Exploring an antibody Fv against a Pseudomonas helix-turn-helix protein

The target is a helix-turn-helix domain-containing protein from Pseudomonas.

Target sequence: MSKIGNRLREERTRLGMTQGSFAIAGGVQANAQGKYERGERSPNALYLVQLLTLGVDTFYVVTGSRTTPRLSDNQISEQNFLQRLSILSEREKKAVLNLMKCVTKER

Starting Fv, numbered sequentially along each chain: VH: QVQLQESGAELVRPGASVKLSCKASGYTSSAAVFNWVKQRPGQGLEWIGNIVPLIDDANYNQKFKDKATLTVDKSSNTAYIQLSSPTSEDSAVYYCTRKHGDDEYWGQGTTLTVSA VL: DIQLTQSPALMSASPGEKVTMTCSASSSIYDIYWYQQKPRSSPKPWIYLTSNLASGVPARFSGSGSGTSYSLTISSMEAEDAATYYCQQRDDGPFTFGGGTKLELK

Predicted complex (target, then binder):
Amino acid sequence: MSKIGNRLREERTRLGMTQGSFAIAGGVQANAQGKYERGERSPNALYLVQLLTLGVDTFYVVTGSRTTPRLSDNQISEQNFLQRLSILSEREKKAVLNLMKCVTKER
Amino acid sequence: QVQLQESGAELVRPGASVKLSCKASGYTSSAAVFNWVKQRPGQGLEWIGNIVPLIDDANYNQKFKDKATLTVDKSSNTAYIQLSSPTSEDSAVYYCTRKHGDDEYWGQGTTLTVSA
Amino acid sequence: DIQLTQSPALMSASPGEKVTMTCSASSSIYDIYWYQQKPRSSPKPWIYLTSNLASGVPARFSGSGSGTSYSLTISSMEAEDAATYYCQQRDDGPFTFGGGTKLELK
């Protein structure tokens, strides 16, 4: 929980955006972003999907792993992805699966 | 390659509104943030505010809220800053920056001189 | 607003010397961003998220810190490192900058 909040803050500040801008993009109240970043409240999958349009690496936010694999890593990246999933809680796995469903539907 | 084309140097009379522009070219994505930064001669950097075009959201340093208005024209990928009622305190270099993912780009700066 | 105080305002170093400059925040923040600016040039991103070097930044640079105390270190001064360095916080708007540390070649 706090690790997700920390990574969310990292992405926000790296992108140079205010908490208010993230709240608008994620469709939440202005004070909710601060609660997410402090780990006092968990963001849901809809919020995370909407942040993709800002260029947020939501896979990193949820999992701690970046989504930019090297070409040489593509051959084994699916195994590495499954291994990283194995360390997630069931709630974290559900969040990742919901994110994947939303992204792949649009394709 | 990403490039920011800023409007040229401006000399204005006190009270005459001025609008500076910053056009982004060579970019592939609209998911970006434009920031505006002020630097007076021989002084440090001061954040004026930013604008997020995708959600049409402008955020201001309170110090500049009554001085600066930030807008964007998404079709031309151009950000603007309008300075109202300029005084000599507004004479400075104004930098436009653009952030997207890990990339952060700064313009050359636009010099604004407000005549006495 | 979160105020950033950089120290020293002005310093000199000879080639090969270790250089350390600091950025202190008026309240606890999570990360700092550093910029390098040379005369008649725009600032360049230098260090992001406290300790990560921006693209093209030499490995002799490092960043560290937490809470209210942050630093930028050059392990061995080189002539091209002479510049003014600014820290910035993005924890809470406005995204304030420090006053800068001017580093000169001795």

All structures and binding outcomes here are computed predictions, with nothing measured in a laboratory.

Trial 1. What happens on changing VH isoleucine 55 to glutamine and VH aspartate 102 to glutamine? Ile55 rests against target Ser21, Ile24 and Ala25, while Asp102 forms a salt bridge with target Arg14.

Result: Computed binding goes down sharply, and no reliable complex emerges. Losing a hydrophobic contact, a charge pair or both could be responsible. The starting Fv remains the working design.

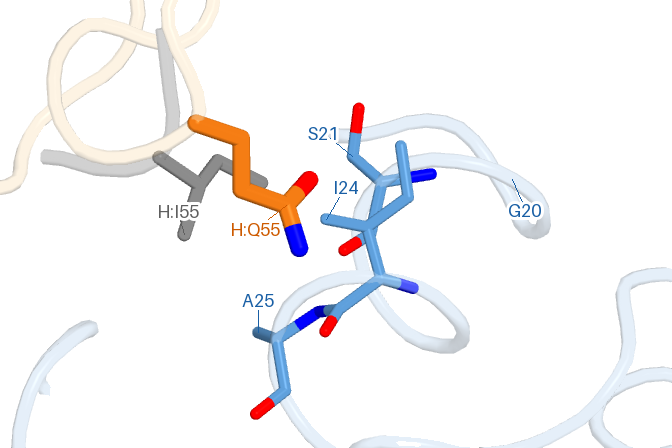
VH isoleucine 55 (gray) to glutamine (orange), overlaid on the earlier pose, with target Gly20, Ser21, Ile24 and Ala25 (blue). Throughout, dashed lines are the polar contacts of just the one model drawn; only those that persist from model to model count as bonds in the text.

Trial 2. What comes of changing VH alanine 31 to phenylalanine? Ala31 touches target Leu54.

Result: The replacement underperforms in silico. The ring reaches target Thr53, Leu54 and Gly55, so the contacts broaden and do not explain the decline.

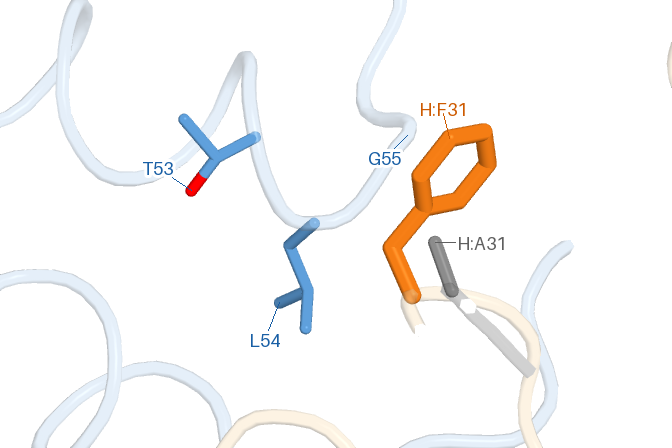
VH alanine 31 to phenylalanine, with target Thr53, Leu54 and Gly55.

Trial 3. How does VH asparagine 59 to histidine fare with VL aspartate 91 to glycine? Asn59 hydrogen-bonds to target Thr18 and Ser21, and the Asp91 backbone to target Arg12.

Result: The pair comes out far behind in the prediction, without a dependable pose. Histidine may fit the polar site poorly, or glycine may loosen its loop.

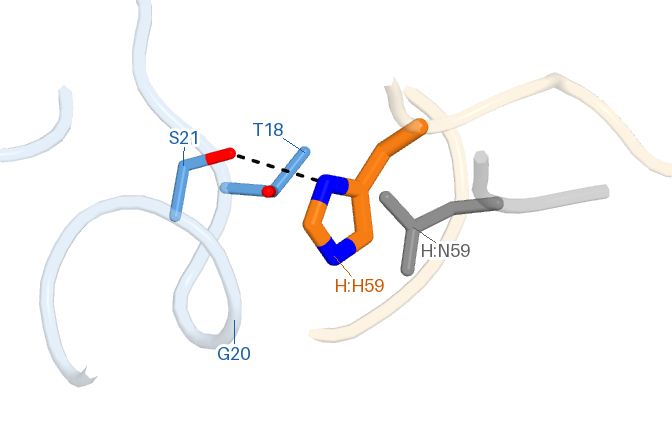
VH asparagine 59 to histidine, with target Thr18, Gly20 and Ser21.

Trial 4. What about VH lysine 99 to tyrosine with VL arginine 90 to histidine? Lys99 lies against target Leu15 and Gly16. Arg90 hydrogen-bonds to target Arg12 and Thr13 and leans on the latter.

Result: Predicted affinity is much lower, and the Fv cannot be placed with confidence. Rigid rings may not fit where these flexible CDR3 side chains sit.

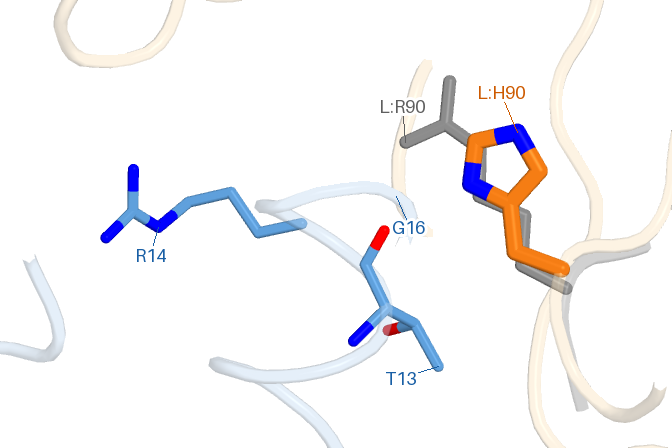
VL arginine 90 to histidine, with target Thr13, Arg14 and Gly16.

Trial 5. At those same contacts, what do VH lysine 99 to leucine and VL arginine 90 to leucine do?

Result: They are expected to hurt. Leu99 only grazes target Leu15 and Gly16, and Leu90 meets target Thr13 without the former hydrogen bonds. CDR-H3 contacts also rearrange, costing VH Asp102 its salt bridge. The lost polar bonds may outweigh new contacts from VH His100.

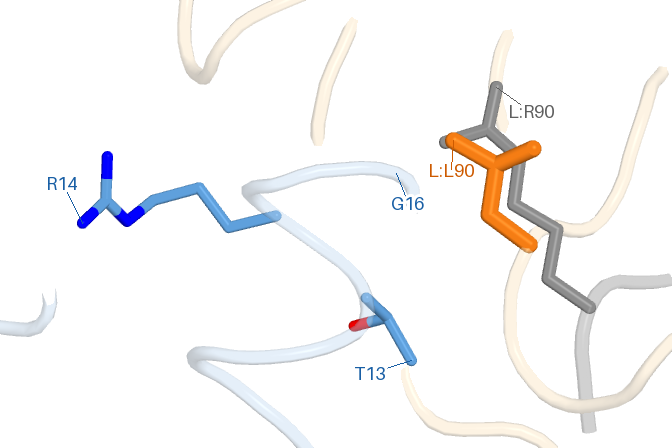
VL arginine 90 to leucine, with target Thr13, Arg14 and Gly16.

Trial 6. What follows from VH leucine 54 to alanine with VL arginine 90 to lysine? The leucine touches target Thr53, and the arginine bonds to target Arg12 and Thr13.

Result: Computed binding goes down. Both new residues scarcely reach the target, and VL Tyr33 loses its hydrogen bond to the target Arg14 backbone. Positive charge alone may not substitute for arginine's branched tip, though the replacements are not tested separately.

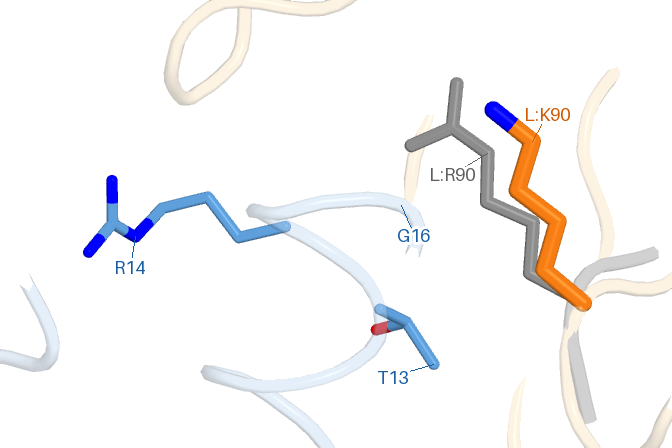
VL arginine 90 to lysine, with target Thr13, Arg14 and Gly16.

Trial 7. How do VH asparagine 59 to methionine and VH aspartate 102 to alanine fare? Asn59 bonds to target Thr18 and Ser21, and Asp102 pairs with target Arg14.

Result: The variant underperforms badly in silico, leaving its pose uncertain. Neither new side chain can reproduce those polar interactions, a plausible cause.

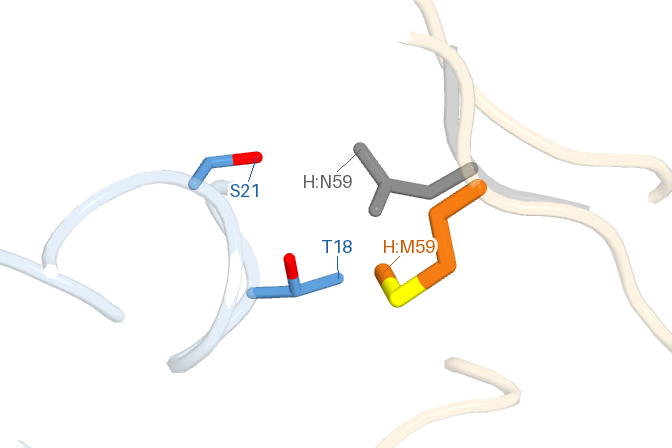
VH asparagine 59 to methionine, overlaid on the earlier pose, with target Thr18 and Ser21.

Trial 8. What about VH asparagine 50 to aspartate with VH aspartate 102 to glutamate? Asn50 hydrogen-bonds to the target Gly16 backbone, while Asp102 engages target Arg14.

Result: Predicted affinity is lower. Asp50 loses the hydrogen bond, Glu102 finds no stable partner, and neighboring contacts shift. Aspartate lacks asparagine's donor group and glutamate may be too long, so either could contribute.

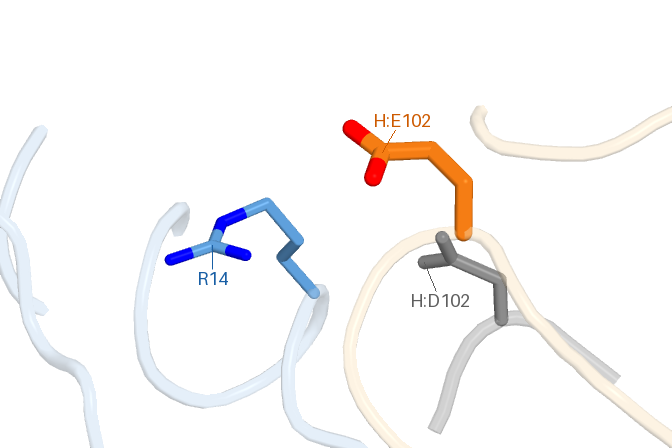
VH aspartate 102 to glutamate, with target Arg14.

Trial 9. What does VL phenylalanine 95 to leucine do? This CDR-L3 ring covers target Gly16, Met17 and Thr18.

Result: Computed binding goes down steeply, with no trustworthy pose. The target loop probably needs a broad, flat surface that leucine cannot supply.

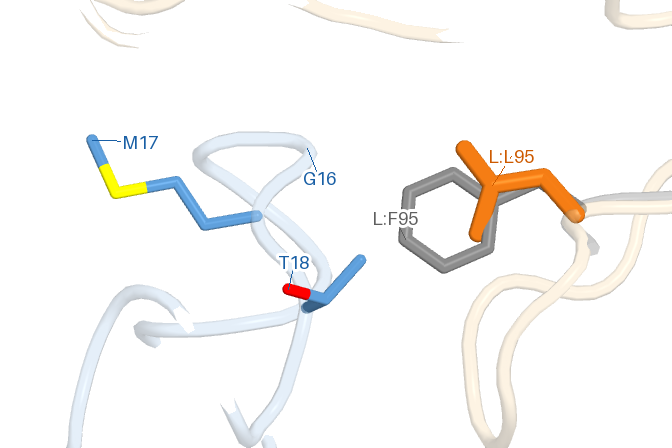
VL phenylalanine 95 to leucine, overlaid on the earlier pose, with target Gly16, Met17 and Thr18.

Trial 10. How does VH aspartate 57 to tyrosine compare? Asp57 hydrogen-bonds to target Ser21 and touches target Ile24.

Result: It comes out behind in the prediction. Tyr57 keeps the Ile24 contact but gives up the hydrogen bond, a likely cost. VH Lys99 also ends up near the like-charged target Arg14.

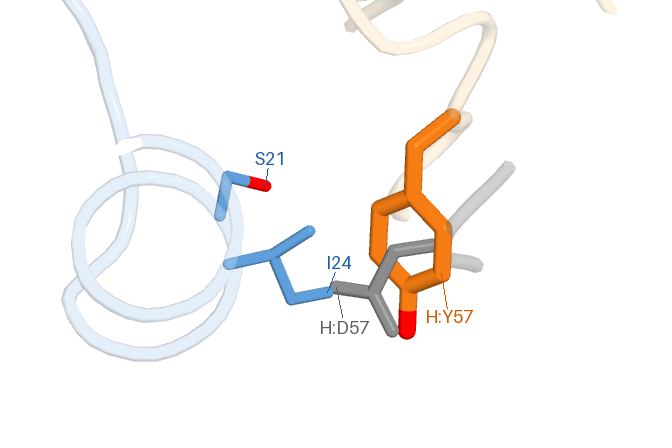
VH aspartate 57 to tyrosine, with target Ser21 and Ile24.

Trial 11. What happens with VH asparagine 35 to glycine and VH valine 52 to leucine? Asn35 brushes target Gly16, and Val52 sits against target Met17.

Result: Predicted affinity is about level, and the working design is unchanged. Leu52 still meets Met17 and Gly35 has little contact to lose, which may explain the tolerance.

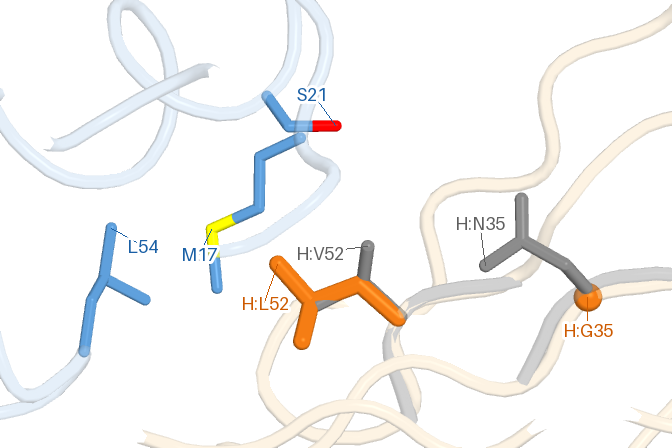
VH valine 52 to leucine and asparagine 35 to glycine, old binder overlaid on the new pose, with target Met17, Ser21 and Leu54.

Trial 12. What comes of VL tyrosine 30 to asparagine? Tyr30, in CDR-L1, lies against target Arg9.

Result: The variant outperforms the working design in silico and takes its place. Asn30 still touches Arg9. A compact polar group may suit this charged neighbor, but the contacts offer no clear explanation.

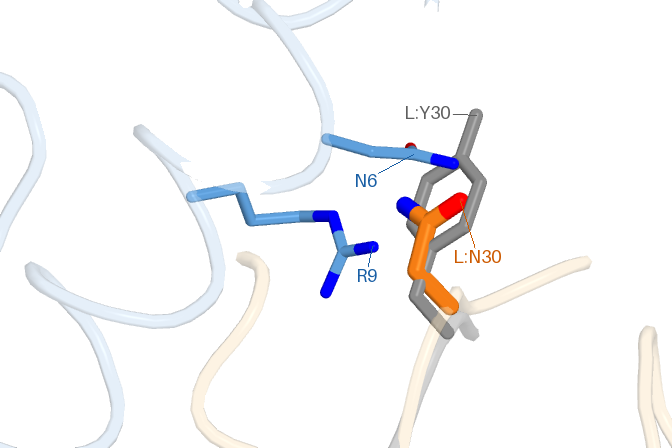
VL tyrosine 30 to asparagine, with target Asn6 and Arg9.

Trial 13. What about VH alanine 31 to serine with VH lysine 99 to methionine? Ala31 now only grazes target Leu54, while Lys99 touches target Leu15 and the positively charged target Arg14.

Result: Computed binding goes up, and both replacements are kept. Ser31 hydrogen-bonds to the target Thr53 backbone, and Met99 retains the Leu15 contact without charge repulsion. Either could account for the gain. Being unbranched like lysine, methionine may fit better than leucine or tyrosine.

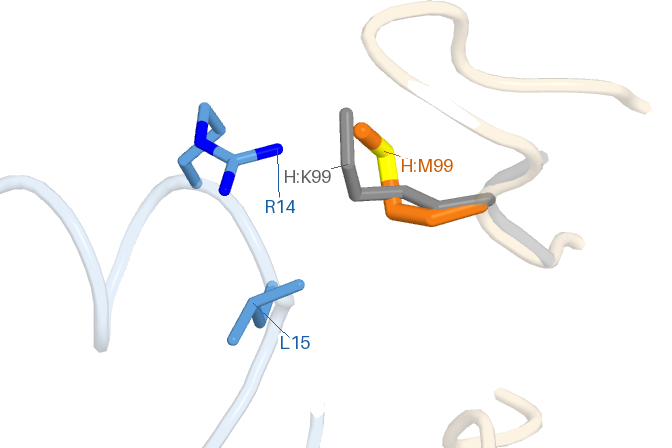
VH lysine 99 to methionine, old binder overlaid on the new pose, with target Arg14 and Leu15.

Trial 14. How does VH leucine 54 to alanine fare with VL glycine 93 to aspartate? The leucine now contacts target Thr53 and Leu54, whereas Gly93 has no consistent target partner.

Result: The pair comes out ahead in the prediction and joins the working design. Ala54 makes little contact, but Asp93 reaches target Thr18 and VL Asn30 gains a hydrogen bond to target Arg9. These additions may outweigh the lost packing, including that of VH Val52 against target Met17. Ala54 also appears in trial 6, so a pair's outcome cannot be assigned to each member.

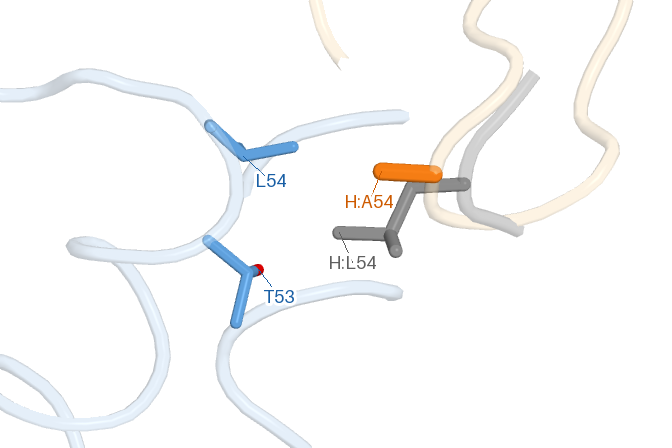
VH leucine 54 to alanine, with target Thr53 and Leu54.

Trial 15. What does VH aspartate 57 to valine do? Asp57 still bonds to target Ser21 and touches target Ile24.

Result: Predicted affinity is lower, and the replacement is dropped. Like tyrosine, valine keeps only the Ile24 contact, suggesting again that the hydrogen bond matters.

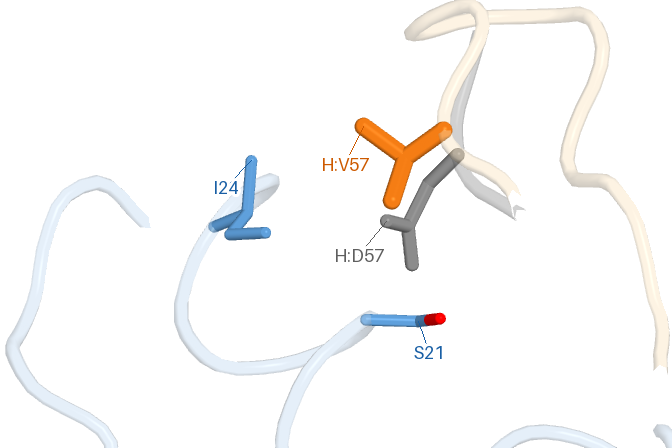
VH aspartate 57 to valine, with target Ser21 and Ile24.

The best design comes from trial 14 and carries VH Ser31, Ala54 and Met99 with VL Asn30 and Asp93. It finishes far ahead of the start in the prediction, with a confidently modelled interface.

Final sequence: VH: QVQLQESGAELVRPGASVKLSCKASGYTSSSAVFNWVKQRPGQGLEWIGNIVPAIDDANYNQKFKDKATLTVDKSSNTAYIQLSSPTSEDSAVYYCTRMHGDDEYWGQGTTLTVSA VL: DIQLTQSPALMSASPGEKVTMTCSASSSINDIYWYQQKPRSSPKPWIYLTSNLASGVPARFSGSGSGTSYSLTISSMEAEDAATYYCQQRDDDPFTFGGGTKLELK

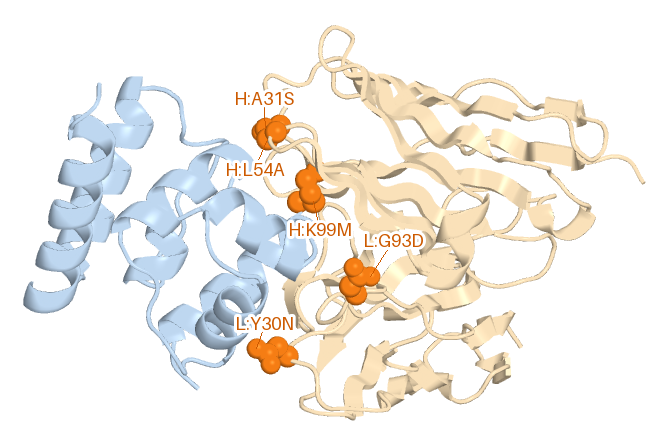
The final complex, with the target pale blue, the binder pale orange and changed side chains as orange spheres.

The predictions favor an aromatic ring at VL 95 over the target's Gly16 to Thr18 loop, flanked by hydrogen bonds from VH Asn50 and Asn59. Along the following target helix, they favor hydrophobic VH Ile55 against Ile24 and Ala25, with VH Asp57 bonding to Ser21. Along the preceding one, VL Arg90 and Tyr33 bond to the target's Arg12 to Arg14 stretch, while small, polar VL Asn30 and acidic VL Asp91 engage target Arg9.

On evidence from paired replacements, the predictions also favor a small hydrogen-bonding residue at VH 31, a neutral, flexible one at VH 99 and aspartate at VL 93. They argue against bulk at VH 31, leucine at VL 95 and trading hydrogen bonds for packing alone. Every pair altering VL Arg90, VH Asn59 or VH Asp102 is expected to hurt, so these are safest kept, although the Asp102 salt bridge is absent from the final model.